The target is a polymer-forming cytoskeletal protein from Phnomibacter. The site considered here spans several of its strands and loops, where acidic and polar side chains mingle with small hydrophobic ones.

Target sequence: MGDAQPGSDATTIVAAGTKAIGDFECANHLRIDGQIEGNIQCDSKVVIGQSGKVSGAISCGNADISGHLFGDIVVAESLILRKSAVVHGDIQANLLQMEAGVTFNGKCHMGPKTGADSIALKKTKKQPVLVTDDAD

The binder was a nanobody, numbered sequentially along its chain, as is the target.

Starting nanobody: QVQLQESGGGLVQAGGSLRLSCAASGSTDDIFLMDWDRQAPGKQRELVATIFFLGSTKYADSVKGRFTISRDNAKNTVYLQMNSLKPEDTAVYYCNALGLAPRPLGNYYWGQGTQVTVSS

Folding the sequences together gives this model.
């Protein structure tokens, strides 16, 4: 469901040519065109641009990745991997969209809210699960 | 591991109010978000409201303006204030939390659910 966030568009930008070391906590959108070494928690959307590189774990509401991620990512809603994306690490998201050309090496857990208590799933294959927002 | 305990459900007349509570205990330092979901008989579970680590909130369109999610960090407790209740709000309400430990993936933890019944 695409238009749930009207108007709150503050964005922190790590510009190309910037290298930041340390953990990041961001309530608003975060765009990364430079390098981050550390863990990221973002209440909103994380965008890794084509030039962006993250080494560390990401937890966020939504994500859109065109650059490089070396680490695991947990996304509460939607994760989009663009054709130039390179991801080494495990992915958890409710919805995953992956364009042809993505390099992904890791395990993927998809689907609405799967917990340790509710899952007997061993990871050998991704589950074919769709977004379950208000789809009555 | 996180344990969630809901309270505050019950029977209420249309137009009334209820406040649900969800107390978290255990390994609460790694909670990234907490949600309220609901499930009416014969329907799919739907997300009602979310509160994230830094306090950002989201709501389903069907409850926006009537429900408010909030958090008391000192008590590790999340609340859902439900005003102007309608019969359509009748459901079992579930608290859940996304915890980021143990790595590498997050885990969802669920409460047992609390019944909310709104009579005409």
């Amino acid at each position: 469901m695409g238009d749930a966030q009207p108007g709150s568009d503050a964005t922190t930008i790590v510009a190309a040519g910037t290298k930041a070391i340390g953990d990041f906590e961001c309530a608003n959108h975060l765009r990364i065109d430079g390098q981050i070494e550390g863990n990221i928690q973002c209440d909103s959307k994380v965008v890794i641009g084509q030039s962006g590189k993250v080494s560390g774990a990401i937890s966020c509401g939504n994500a859109d990745i065109s650059g490089h991620l070396f680490g695991d990512i947990v996304v509460a809603e939607s994760l989009i991997l663009r054709k130039s994306a390179v991801v080494h690490g495990d992915i958890q998201a409710n919805l995953l969209q992956m364009e042809a050309g993505v390099t992904f090496n890791g395990k993927c857990h998809m689907g609405p809210k799967t917990g340790a208590d509710s899952i007997a799933l061993k990871k050998t294959k991704k589950q074919p699960v769709l977004v379950t927002d208000d789809a009555d | 591991q996180v344990q969630l305990q809901e309270s505050g459900g019950g029977l209420v007349q249309a137009g009334g109010s209820l406040r649900l509570s969800c107390a978290a205990s255990g390994s609460t330092d790694d909670i990234f978000l907490m949600d309220w979901d609901r499930q009416a008989p014969g329907k799919q579970r739907e997300l009602v409201a979310t509160i994230f680590f830094l306090g950002s909130t989201k709501y389903a369109d069907s409850v926006k303006g009537r429900f408010t999610i909030s958090r008391d960090n000192a008590k590790n407790t999340v609340y859902l204030q439900m005003n102007s209740l309608k019969p359509e709000d009748t459901a079992v309400y579930y608290c859940n939390a996304l915890g980021l430990a143990p790595r590498p993936l997050g885990n969802y933890y669920w409460g047992q659910g609390t019944q909310v019944t709104v009579s005409s």

At the start, the binder's CDR2 loop gathered around target D43, CDR1 lay against the strands near target S59, and CDR3 stretched toward target K113. All structures and effects on binding described here were calculated, and none was measured.

## Trial 1: D35G and L54N

D35G with L54N made predicted binding much weaker, leaving no reliable pose. In CDR1, D35 had formed a salt bridge with target K113, while L54 in CDR2 had covered target E25, C26, A27 and D43. Losing the charge, the nonpolar cover or both could have been responsible.

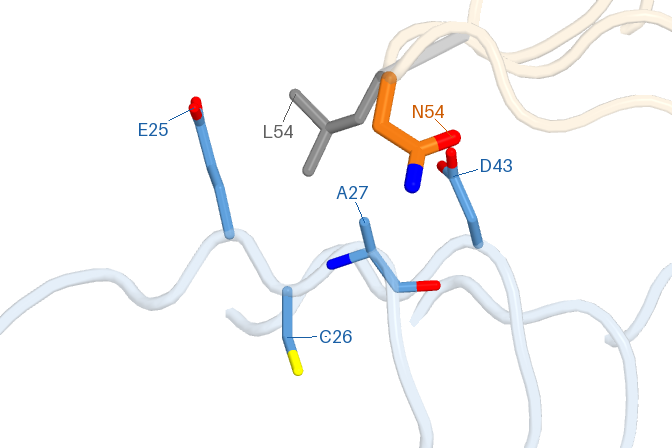
L54N is overlaid on the earlier pose near target E25, C26, A27 and D43, with the old side chain gray, the new one orange and target residues blue. Each close-up shows one of several predicted models, with close polar atoms joined by dashes; only those that persist from model to model count as bonds in the text.

## Trial 2: F52L

F52L was strongly disfavored by the calculation. The CDR2 phenylalanine had rested on target D43, G61 and A76, and with leucine the complex could not be modelled confidently. Glycine and alanine leave a shallow surface that may suit a flat ring better than a branched chain.

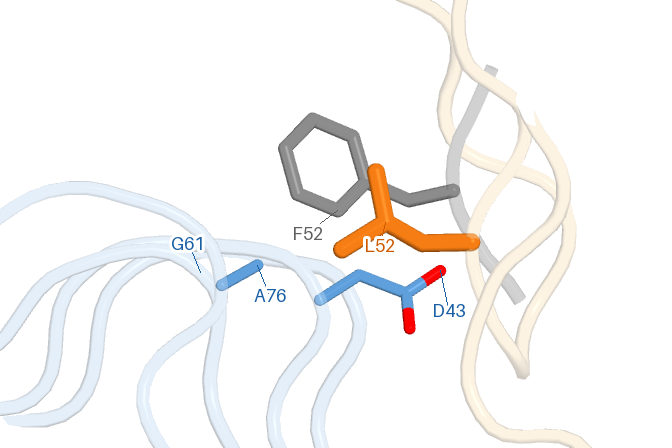
F52L is shown beside target D43, G61 and A76.

## Trial 3: F52S

F52S was expected to hurt binding badly. Small, polar serine could replace little of the ring's contact with target G61 and A76, and no dependable pose emerged. Together with leucine, it suggested a need for a broad nonpolar side chain here.

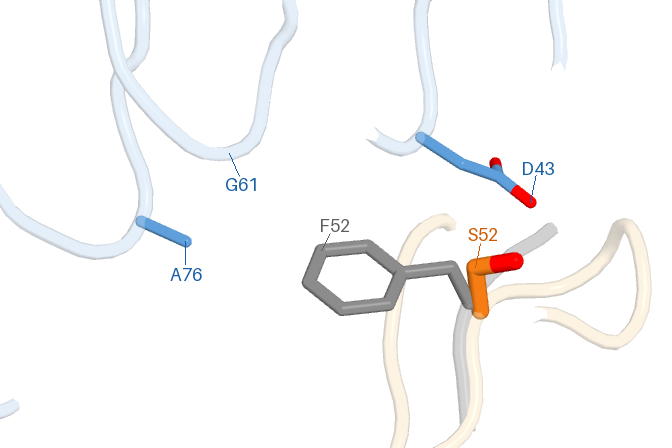
F52S is laid onto the earlier pose by target D43, G61 and A76.

## Trial 4: F52S and F53L

Combining F52S with F53L was computed to be very unfavorable. The second mutation replaced a CDR2 ring that had leaned on target E25. Since F52S alone had already left the pose uncertain, this revealed little about position 53.

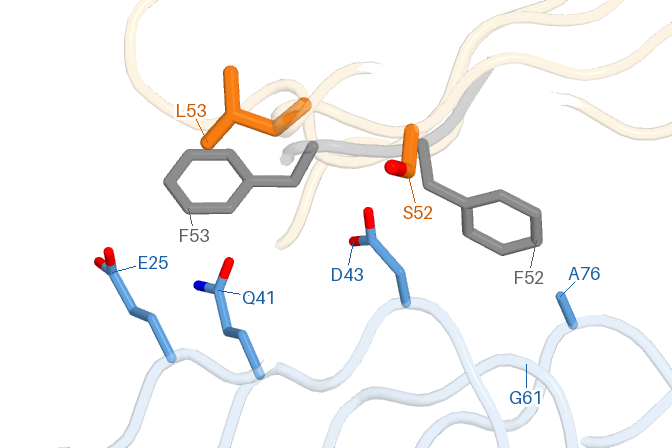
F52S and F53L are overlaid on the earlier pose near target E25, Q41, D43, G61 and A76.

## Trial 5: S56T and K58S

With S56T and K58S, both in CDR2, predicted binding was far weaker and the placement unresolved. S56 had hydrogen-bonded to target D43, and K58 had made a salt bridge with target E77. Threonine's extra methyl might have crowded the first contact, and serine removed the charge behind the second, but their effects could not be separated.

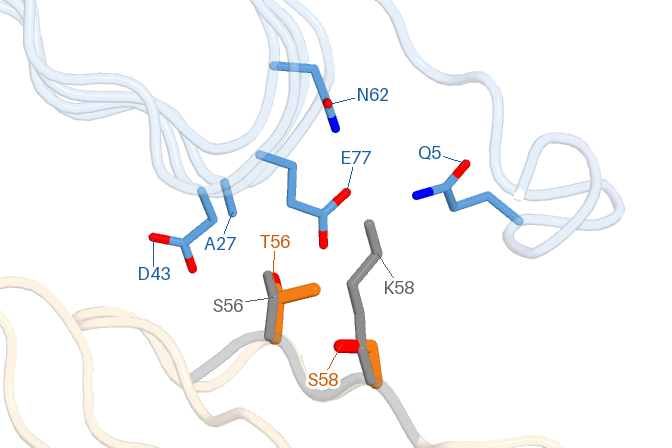
S56T and K58S are laid onto the earlier pose among target Q5, A27, D43, N62 and E77.

## Trial 6: F32H

The calculation heavily disfavored F32H. In CDR1, F32 had packed across target Q41, C42, S59 and C60. Histidine gave no convincing complex despite keeping a ring, perhaps because it is smaller and more polar.

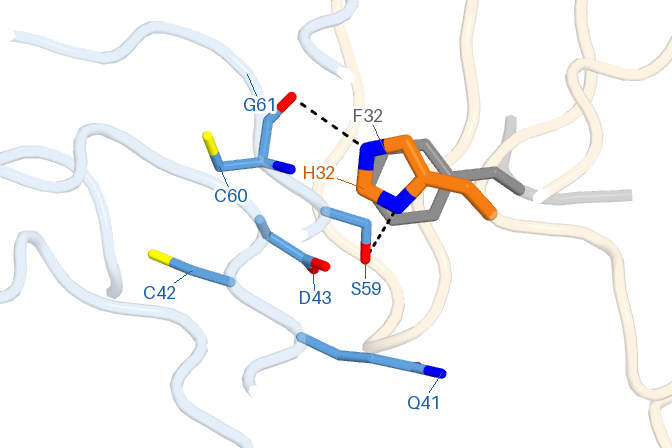
F32H is shown with target Q41, C42, D43, S59, C60 and G61.

## Trial 7: L105N

L105N left predicted binding about the same and was not kept. This CDR3 leucine had contacted target D90, Q92 and H109, whereas asparagine only grazed H109, G115 and A116. As the pose shifted, binder F32, D35 and F52 each lost a contact, but L98 reached target A76 and P102 reached target D72 and V74, possibly compensating.

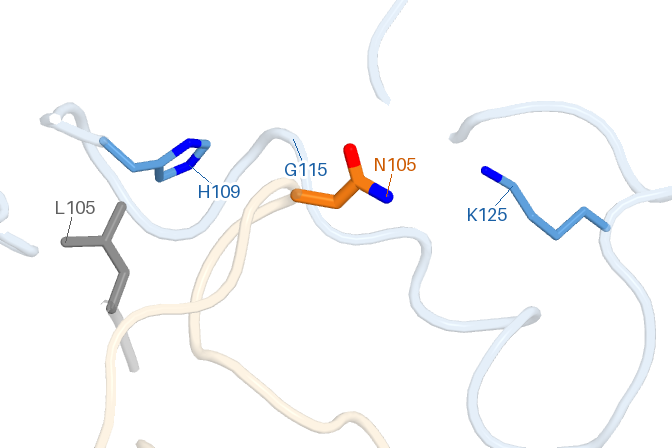
L105N appears near target H109, G115 and K125, with the old binder laid onto the new pose.

## Trial 8: Y108F

Y108F, in CDR3, was computed to be unfavorable. Both rings lay against target K113 and T114, but the pose moved and binder D35 lost its packing against K113. The hydroxyl may have helped position this region, though the contacts showed no specific role for it.

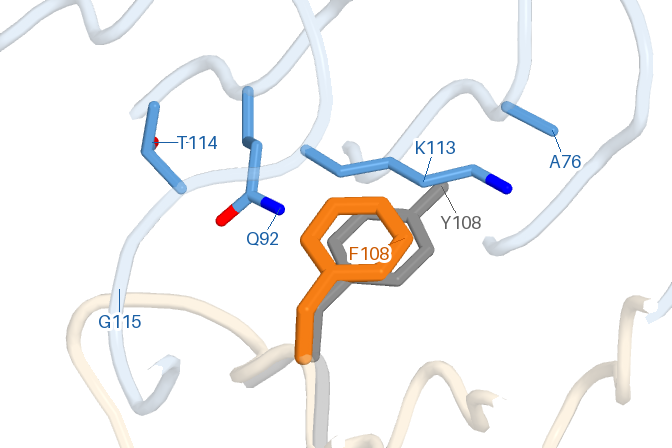
Y108F is shown with target A76, Q92, K113, T114 and G115.

## Trial 9: K58Q

Predicted binding was much weaker with K58Q, and no trustworthy pose remained. Glutamine is long and polar but cannot reproduce lysine's salt bridge to target E77. This single mutation pointed to the charge as important, consistent with trial 5.

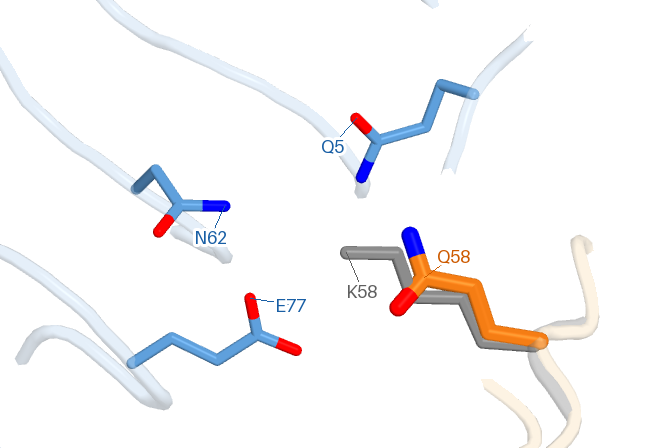
K58Q is overlaid on the earlier pose near target Q5, N62 and E77.

## Trial 10: L105K

L105K was expected to hurt severely. Lysine might have seemed a good partner for target D90, which leucine had contacted along with Q92 and H109, yet the binder found no clear placement. Because asparagine was tolerated, lysine's length or charge was a likelier cause than the loss of leucine. The starting design remained the current lead.

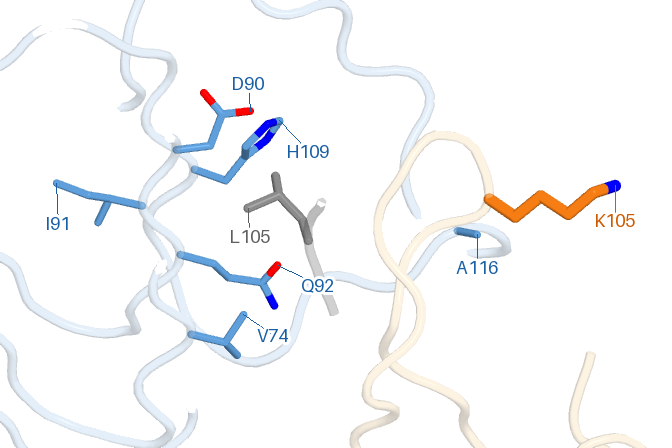
L105K is laid onto the earlier pose among target V74, D90, I91, Q92, H109 and A116.

## Trial 11: F53R

F53R made predicted binding stronger and became the current lead. Phenylalanine had packed on target E25, while arginine hydrogen-bonded to target Q41. The pose adjusted, and binder F32 and L100 lost contact with Q41. A long, positive hydrogen-bond donor plausibly suited this polar, acidic patch better than a nonpolar ring.

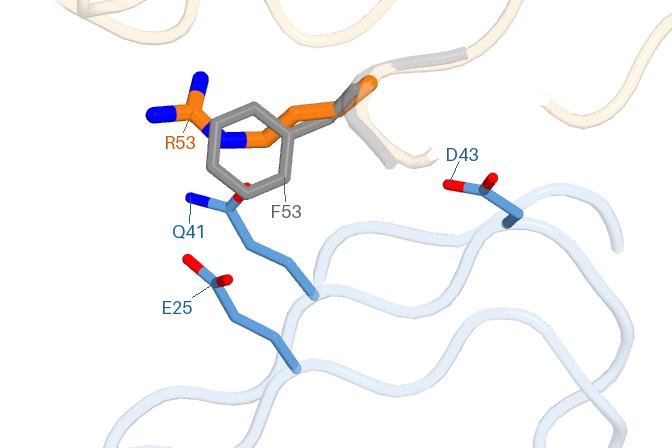
F53R is shown beside target E25, Q41 and D43.

## Trial 12: L100Y

Added to the R53 design, L100Y was disfavored by the calculation. The CDR3 leucine had rested on target S59 and V74. Tyrosine kept S59, left V74, and both packed against and hydrogen-bonded to target Q41. In the shifted pose R53 lost its own bond to Q41, suggesting that the two competed for one partner.

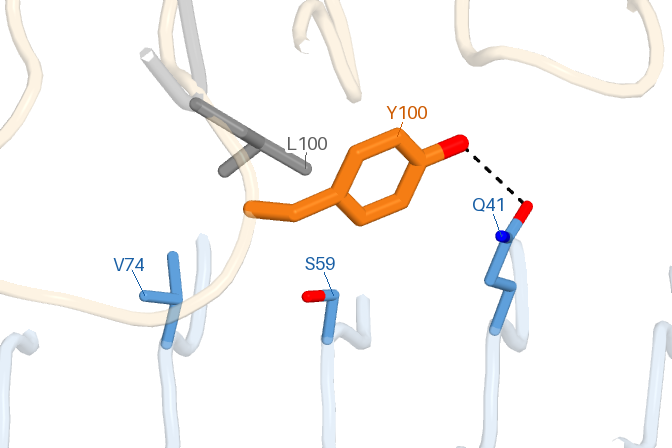
L100Y is shown with target Q41, S59 and V74.

## Trial 13: G55F and L98F

G55F together with L98F was computed to be highly unfavorable, with no credible pose. In CDR2, G55 had made a backbone hydrogen bond to target D43, while L98 in CDR3 had only brushed target V74 and Q92. Either new ring might have caused crowding.

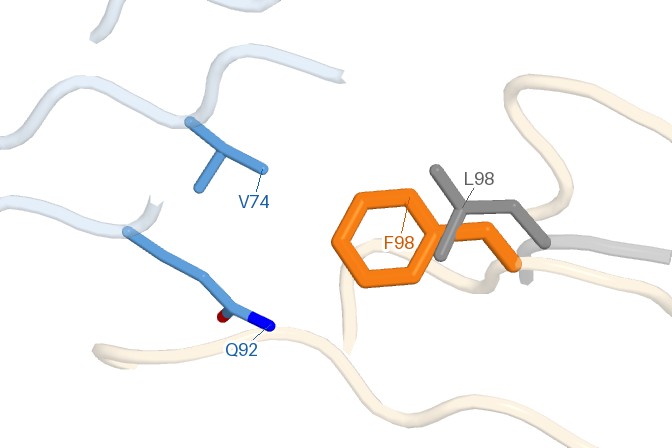
L98F is shown near target V74 and Q92.

## Trial 14: G55H

G55H was computed to be roughly neutral and was not carried forward. The backbone hydrogen bond to target D43 survived a shift in pose, and histidine added no contact. Glycine therefore seemed dispensable, although this did not establish which phenylalanine had mattered in trial 13.

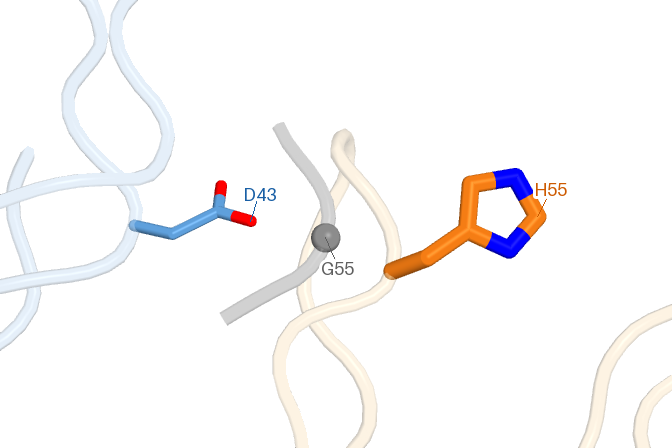
G55H is shown next to target D43.

## Trial 15: F32L

F32L gave weaker predicted binding than the current lead. Phenylalanine had covered target C42, S59 and C60, but leucine, in an altered pose, reached only Q41 and S59. Considered alongside histidine, this suggested that both breadth and nonpolar character mattered here.

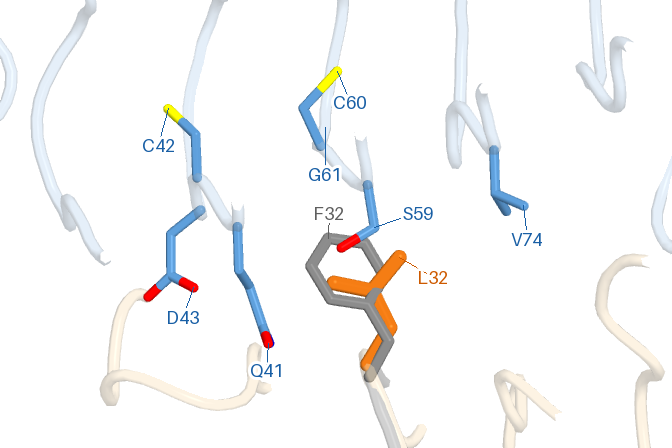
F32L is shown among target Q41, C42, D43, S59, C60, G61 and V74.

## Trial 16: L100P and N107F

The CDR3 pair L100P and N107F was favored by the calculation and was kept. Proline exchanged leucine's contacts with target S59 and V74 for one with Q41. Binder N107 had lacked a steady partner, whereas F107 packed on target G115 and made a backbone hydrogen bond to T114.

As the pose moved, binder A101 gained a backbone hydrogen bond to target S59, F32 regained target Q41, and R53 packed on target E25. Proline may have shaped the loop while phenylalanine extended its footprint, but neither was tested alone.

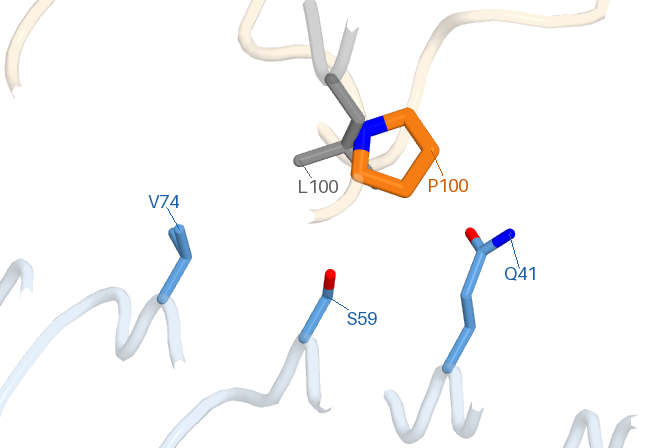
L100P is shown beside target Q41, S59 and V74.

## What this target wants from a binder

The best design carried F53R, L100P and N107F. Its interface was modelled confidently, and its predicted binding was much stronger than at the start.

Final nanobody: QVQLQESGGGLVQAGGSLRLSCAASGSTDDIFLMDWDRQAPGKQRELVATIFRLGSTKYADSVKGRFTISRDNAKNTVYLQMNSLKPEDTAVYYCNALGPAPRPLGFYYWGQGTQVTVSS

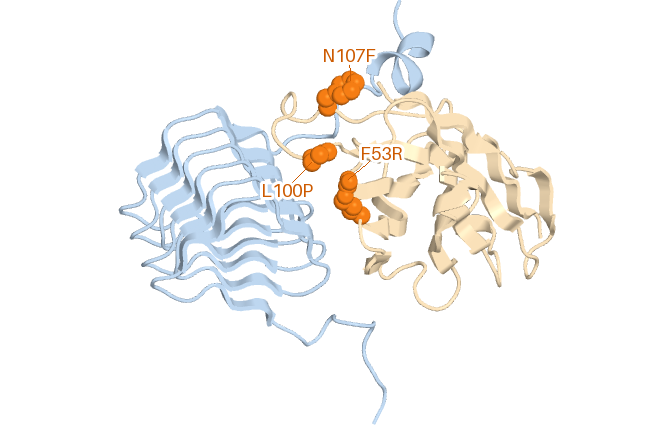
The whole final complex shows the target in pale blue, the binder in pale orange and the side chains changed from the start as orange spheres.

The predictions favored phenylalanine at binder positions 32 and 52, spread over target C42 and C60 and over target G61 and A76, respectively. They also favored positive side chains facing target glutamates: K58 by E77, and R53, which ultimately formed a salt bridge with E25 while bonding to Q41.

Two polar clusters persisted in the final model. Binder residues 54 to 56 hydrogen-bonded to target D43, largely through backbone, and binder D35, D37 and N96 engaged target K113, flanked by Y108 and W110. Most of these were not tested individually. In CDR3, the calculation preferred tyrosine at 108 and the pairing of P100 with F107, in a loop making backbone bonds to target S59 and T114.

Histidine at 55 and asparagine at 105 were tolerated without predicted gain. The predictions argued against shrinking the rings at 32 and 52, neutralizing K58, placing lysine at 105, or adding a tyrosine at 100 that may compete with R53 for target Q41.